User: The target is an AraC family transcriptional regulator from Leptospira, possibly just one domain of it: MNLADHSFTNAIRRFCGNLLPQTLNLDKEDSFKDVPPPDPAQNEIYLKVLRNVDFENVEFRINEFLSKKGFKDEELRLLDFAAELGLSLHQASYYLNKNLKTTFTDFMNFNRLEEAKRLIFENGKKFNLLEICYASGFNSLATFHRACRKFAKCTPKELRFEIIERKNEIRSISGYKNEI
The starting design is a 70-residue minibinder: SHVHLSFEQAMEVFRMLIDFAEENPGSRAGRLVADFIDRARAAMDEGGRKGFRRYMNNNLLDLLDRIDAL

Computed backbone of the complex, before any changes:
């Protein structure tokens, strides 16, 4: 019967009808790369940069950024991230380097990789690796490969295999637990 | 007319399309959806996020109309 076909198309039409208005994308290109961590001899200058910063508010704003998956924005620049935290560009760079011991690029790509892992766990092999790459916020397969190597010590194919194997183990355990 | 899906919204619809094609591999509707999936993937290969999003927004309603007309 074609009732399932009509139910399917209606489900998609309803999804499309409930969409929120699009926000404008502002295309402001800055050539800023990650700023290297300052050497320890300049520590007093960098401490002055953060002198009046409310670190609890910065941590809260970072958690809100992560909760809304702000790292999925492939065009997000350090300046945009700084604005999210209520910081200047230099304050955000210093905070990442000093307090979080990371660069903006590494911070973003680590969180994008964690999202890729979640997408693979949720969807298995439904999506190909390019689809996972873009849905996670990576700009290219090359960057996705580098993040997998750097943070997970494997390739994207190996990462997917390991996650699917782990998911299958959880299903076996959950099946036994649900016998009651 | 056209829809105005964000990339995230287009990916969600795309997942729904994949599920439908897997559940209906031999049906006329399933074949229409499978062909649409192949074309959307080609658009992503050619134009990345923007190519995929544009293809989805421009062609989704026509697909749904074709399925409803079966």
Where do they meet?

Reply: The binder's three helices cover two mostly helical patches of the target. One includes F8, I12 and F15, and the other runs from K126 and F127 through E131 to Y134. All structures and binding effects here come from computation, not from experiment.

User: The binder's I18, in helix 1, rests against target K126 and F127. What does I18→Q do?

Reply: It is predicted to weaken binding greatly, and no reliable pose emerges. A polar amide is probably a poor substitute for hydrocarbon beside an aromatic ring and a lysine's aliphatic stem.

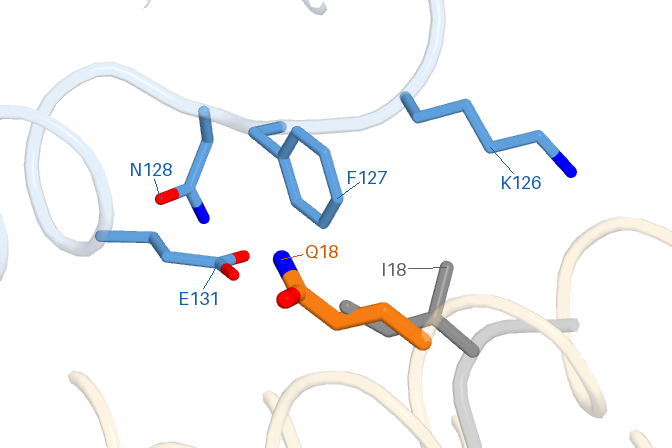
I18→Q near target K126 and F127, with the old side chain gray, the new one orange and target residues blue. Throughout, dashed lines are the polar contacts of just the one model drawn; the text counts only contacts that most of the models share.

User: Two residues along, F20 touches target D5 and F8. How about F20→Y?

Reply: Predicted affinity is about the same, so the starting design remains the incumbent, the best so far. Tyrosine keeps the F8 contact and hydrogen bonds to D5. That bond may merely replace ones both groups could make with water.

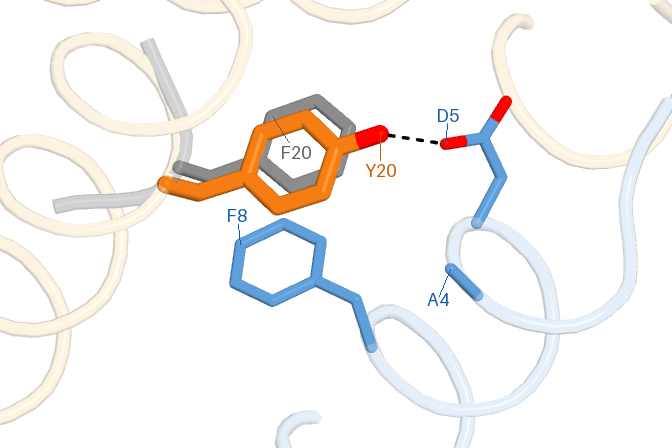
F20→Y beside target D5 and F8.

User: F14 in helix 1 contacts target F127 and E131, while M44 in helix 2 lies against target L130, E131 and Y134. What about F14→L/M44→R?

Reply: This variant is predicted to bind far worse. R44 keeps methionine's neighbors and adds a salt bridge to E131, but L14 no longer reaches F127, and the binder's R41 loses its hydrogen bond to the target's K126 backbone. Lost packing may outweigh the new charge pair, though the two changes cannot be separated.

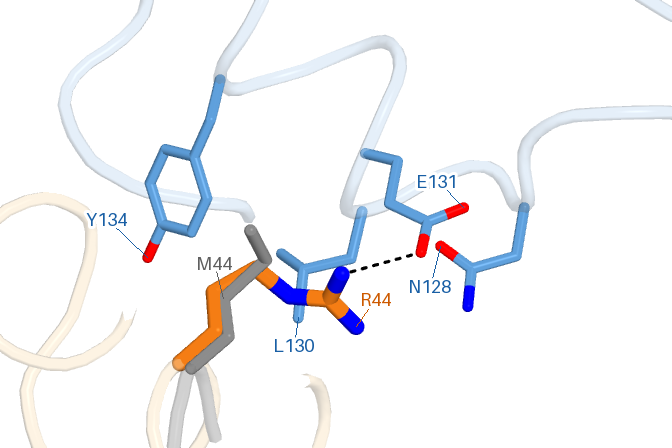
M44→R among target L130, E131 and Y134.

User: D68, in the binder's tail, hydrogen bonds to target H6 and T9 and forms a salt bridge with target R13. What happens with D68→G?

Reply: Predicted affinity increases, and this becomes the incumbent. The pose shifts, G68 has no lasting target contact, and a few helix 1 contacts disappear, so the contacts don't explain the gain. Glycine's flexibility may let the end of the binder settle more comfortably.

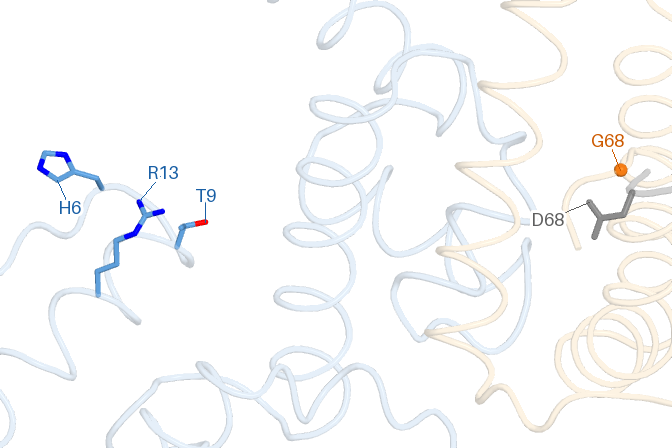
D68→G with target H6, T9 and R13.

User: Building on that, what about F7→I/M44→F? F7, in helix 1, meets target Y134, and M44 touches that ring along with L130 and E131.

Reply: The pair is computed to be strongly unfavorable, with no dependable placement of the binder. Both changes preserve hydrophobicity, which suggests that shape matters around Y134, but this variant alone cannot say which is responsible.

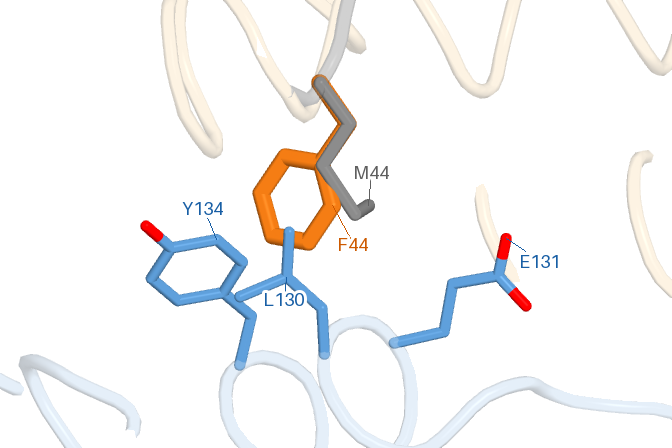
M44→F near target L130, E131 and Y134, overlaid on the earlier pose.

User: The binder's R15, in helix 1, lies along target F127. How does R15→H fare?

Reply: It is predicted to bind much worse. Histidine still touches F127, but the pose shifts: the binder's M11 and F14 lose that ring, and R41 loses its backbone hydrogen bond. New contacts with target L19 and L20 apparently don't compensate. Arginine's length or charge may help hold the arrangement around F127.

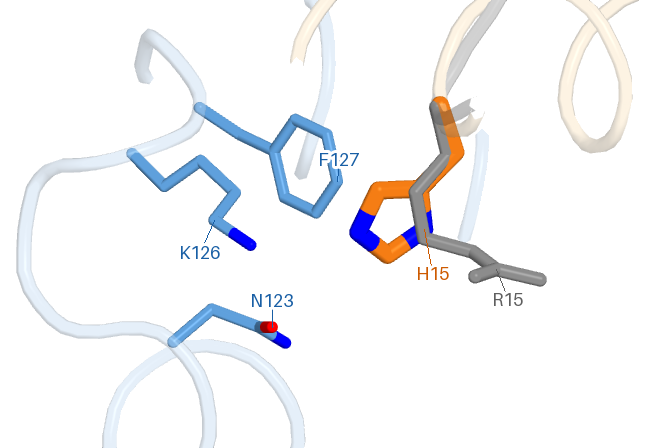
R15→H near target N123, K126 and F127, with the old binder overlaid on the new pose.

User: R49, in helix 3, pairs with target E74, leans on Y134, and hydrogen bonds to the backbone of target Y134 and F138. And R49→S?

Reply: Predicted affinity decreases sharply. In a shifted pose, serine hydrogen bonds to E74 and touches Y134, and the binder's K50 pairs with target E75. Position 49 has lost its salt bridge and backbone bonds, probably because serine lacks the charge and reach.

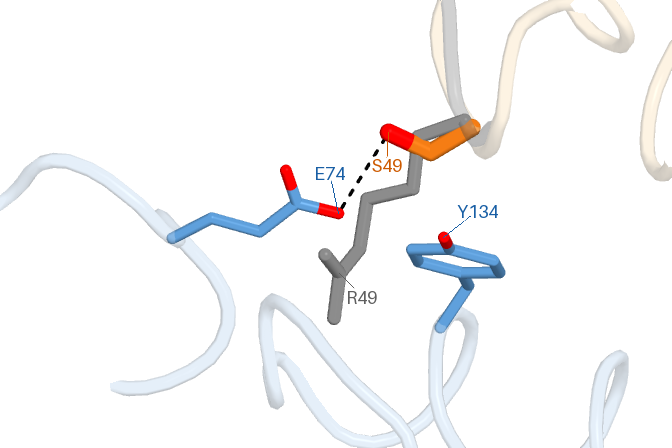
R49→S beside target E74 and Y134, with the old binder overlaid on the new pose.

User: The binder's E8, in helix 1, forms a salt bridge with target K72. What does E8→T do?

Reply: Predicted binding is essentially unchanged, and the incumbent stays. Threonine only grazes K72, while a few contacts appear elsewhere, including a hydrogen bond from R49 to the target's G137 backbone. The salt bridge seems dispensable.

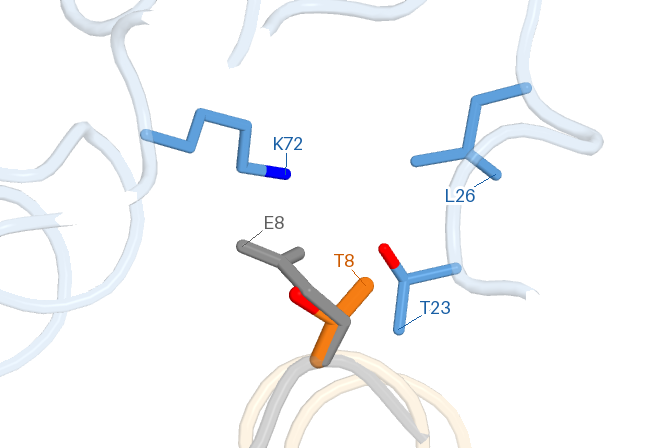
E8→T near target T23, L26 and K72, with the old binder overlaid on the new pose.

User: What about M44→T, where methionine nestles among target L130, E131 and Y134?

Reply: A large loss of affinity is predicted, and the binder finds no convincing pose. Threonine is short, polar and branched near the backbone, so it probably cannot fill methionine's space.

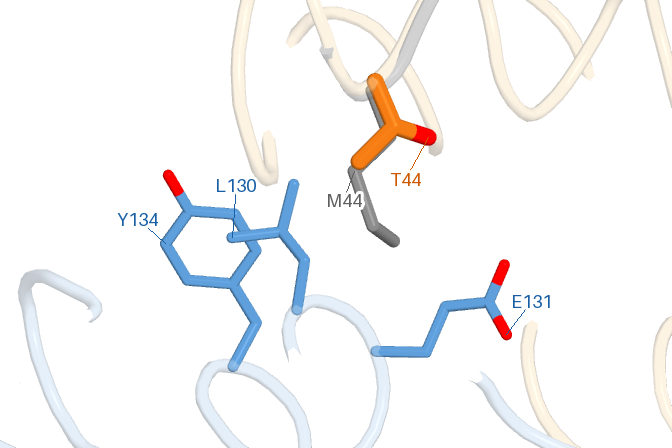
M44→T near target L130, E131 and Y134, overlaid on the earlier pose.

User: Back at the binder's R15, which rests on target F127, how does R15→T compare with the incumbent?

Reply: It is predicted to weaken binding, though less severely than histidine. Threonine also keeps the F127 contact, so the contacts don't explain the loss. Both replacements are shorter and largely or wholly uncharged, suggesting that arginine offers more than simple contact.

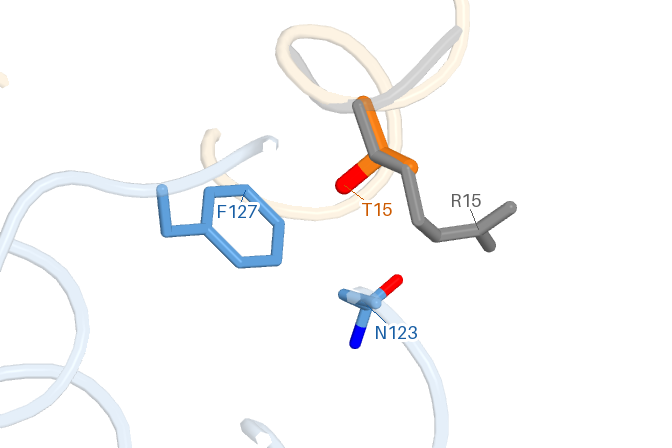
R15→T near target N123 and F127, with the old binder overlaid on the new pose.

User: The binder's F14 sits against target F127 and E131. What follows from F14→D?

Reply: The variant is predicted to bind far worse, with no trustworthy pose. Aspartate removes the ring beside F127 and would bring a negative charge near E131, both plausible penalties.

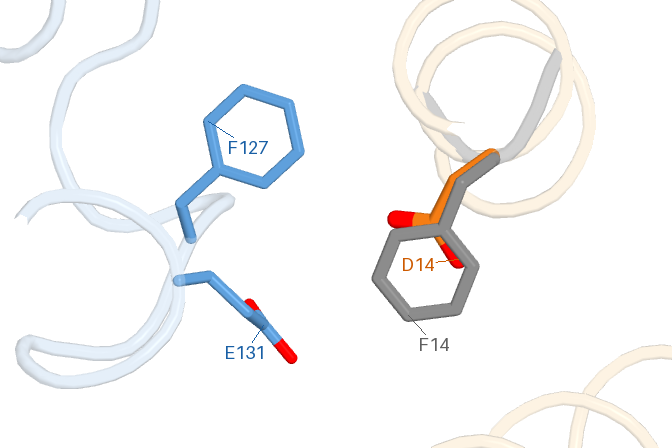
F14→D near target F127 and E131, overlaid on the earlier pose.

User: And R49→L, replacing the arginine that links target E74 with the Y134 and F138 backbone?

Reply: That is computed to be highly unfavorable, and the binder's placement becomes uncertain. Leucine's side chain can form neither salt bridges nor hydrogen bonds. Together with serine, it suggests that this spot needs a long, charged donor.

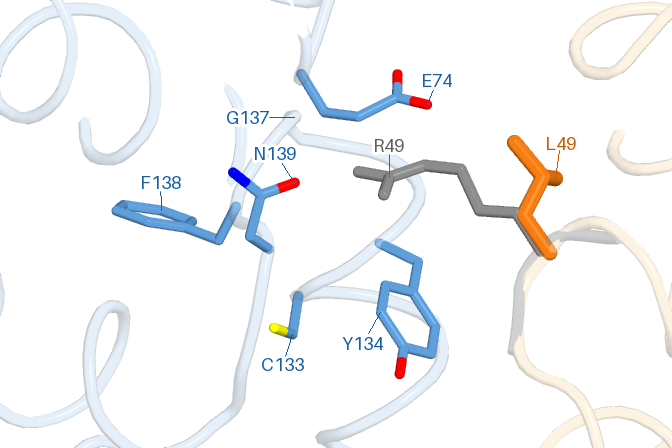
R49→L near target E74, Y134 and F138, overlaid on the earlier pose.

User: What does M44→F do alone, at that same contact with target L130, E131 and Y134?

Reply: Predicted affinity decreases steeply, again without a credible pose. This change could therefore account for the F7→I/M44→F result, leaving the effect of F7→I unknown. A rigid ring probably fits poorly where methionine can bend.

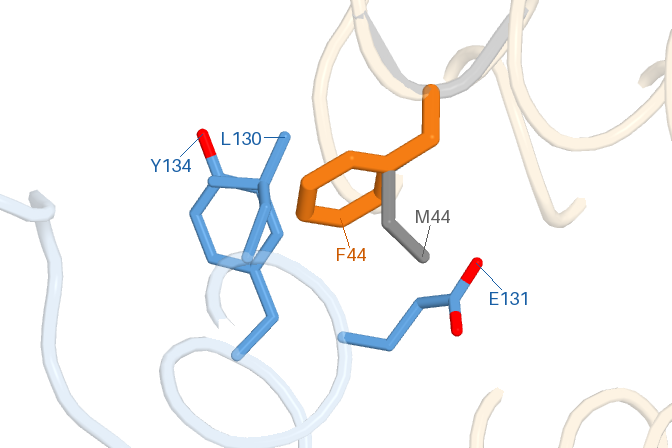
M44→F alone near target L130, E131 and Y134, overlaid on the earlier pose.

User: M11, in helix 1, touches target F127, and R49 holds target E74 and the Y134 and F138 backbone. What about M11→R/R49→L?

Reply: The pair is predicted to weaken binding greatly. The binder adopts a different pose, with R11 by target E169, I170 and I173, and L49 by target F121, I163 and R166. Since R49→L alone is already very unfavorable in the predictions, this says little about M11→R.

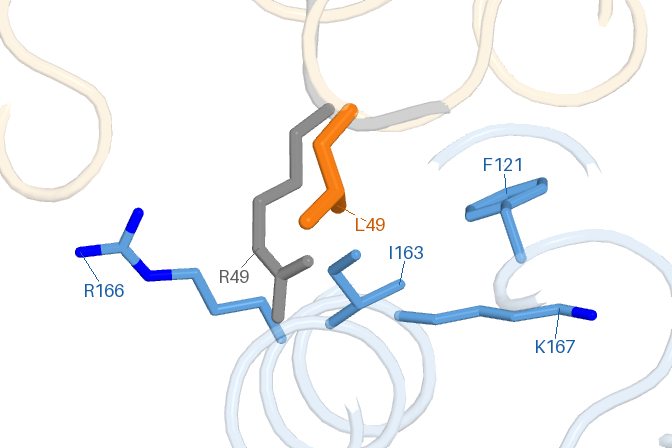
R49→L near target F121, I163 and R166, with the old binder overlaid on the new pose.

User: In helix 1 of the incumbent, E8 pairs with target K72 and E12 has no persistent target contact. How does E8→P/E12→K do?

Reply: It is predicted to strengthen binding and becomes the incumbent, keeping D68→G. P8 makes no stable target contact, while K12 lies against target F15. The binder's R15 gains a hydrogen bond to target N123 and touches K126 despite their like charges. Lysine may suit the aromatic ring, and proline is often tolerated near a helix's start, but neither change can be credited alone.

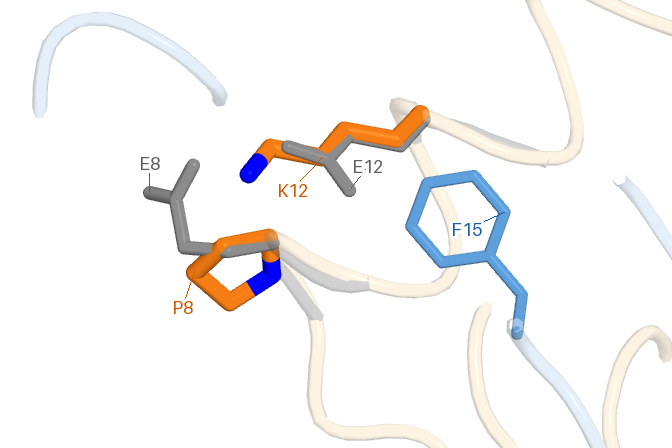
E8→P/E12→K with target F15, the old binder overlaid on the new pose.

User: D19 and E22, in helix 1, both form salt bridges with target K126. What about D19→Y/E22→Y?

Reply: This variant is predicted to bind much worse, and no well-defined pose results. Two bulky, neutral rings leave K126 without these acidic partners, a likely cost, though either change might dominate.

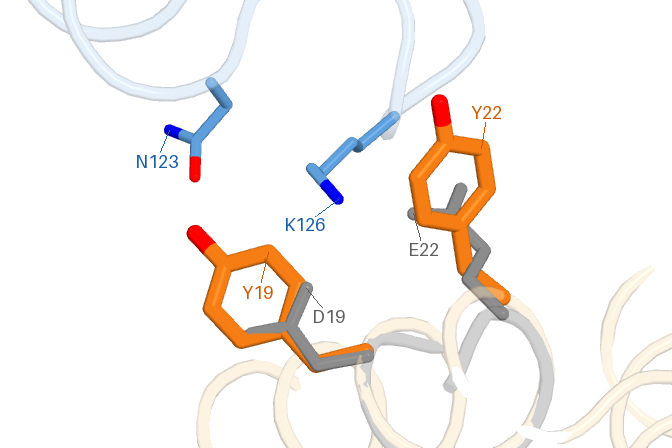
D19→Y/E22→Y near target N123 and K126, overlaid on the earlier pose.

User: In helix 3, R49 engages target E74, Y134 and F138, while I67 just brushes target M1 and F8. And R49→F/I67→M?

Reply: Predicted affinity decreases greatly, with the pose left unresolved. Phenylalanine cannot supply arginine's polar bonds, which fits the other results at 49, but the share due to I67→M is unknown.

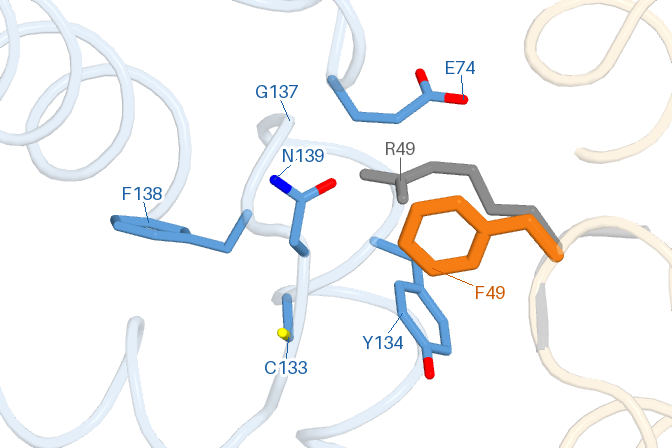
R49→F near target E74, Y134 and F138, overlaid on the earlier pose.

User: Which design comes out best overall?

Reply: The one carrying E8→P/E12→K/D68→G, which has a confidently modelled interface and is predicted to bind better than the start: SHVHLSFPQAMKVFRMLIDFAEENPGSRAGRLVADFIDRARAAMDEGGRKGFRRYMNNNLLDLLDRIGAL

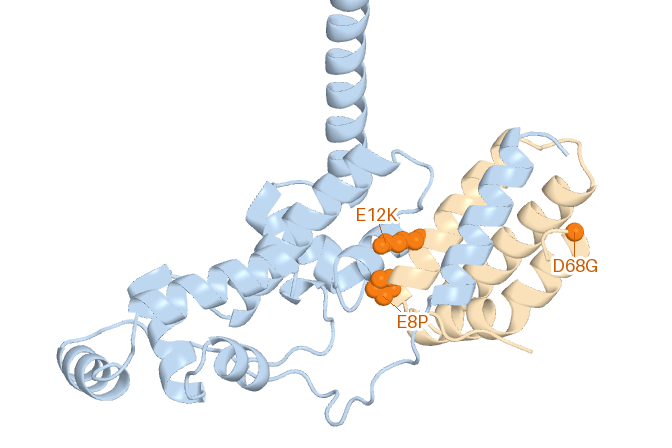
The final complex, with the target pale blue, the binder pale orange and side chains that differ from the start as orange spheres.

User: So what does this target want from a binder?

Reply: The predictions favor an aromatic F14 and a hydrophobic I18 around target F127, with a long, positive R15 alongside. They favor flexible M44 against target L130, E131 and Y134, and R49 reaching target E74 and the nearby backbone. Acidic partners for target K126, at binder positions 19 and 22, also look worth keeping, though they are only changed together. The binder's M16, L17, F20 and L64 cover the patch around target F8 and I12, but only position 20 is probed, and it accepts tyrosine too.

Not every polar contact appears necessary: glycine is favored at binder position 68, as is proline at 8 together with lysine at 12. The predictions argue against putting glutamine at 18 or aspartate at 14, shortening the arginines at 15 and 49, or replacing M44 with something stubby or rigid.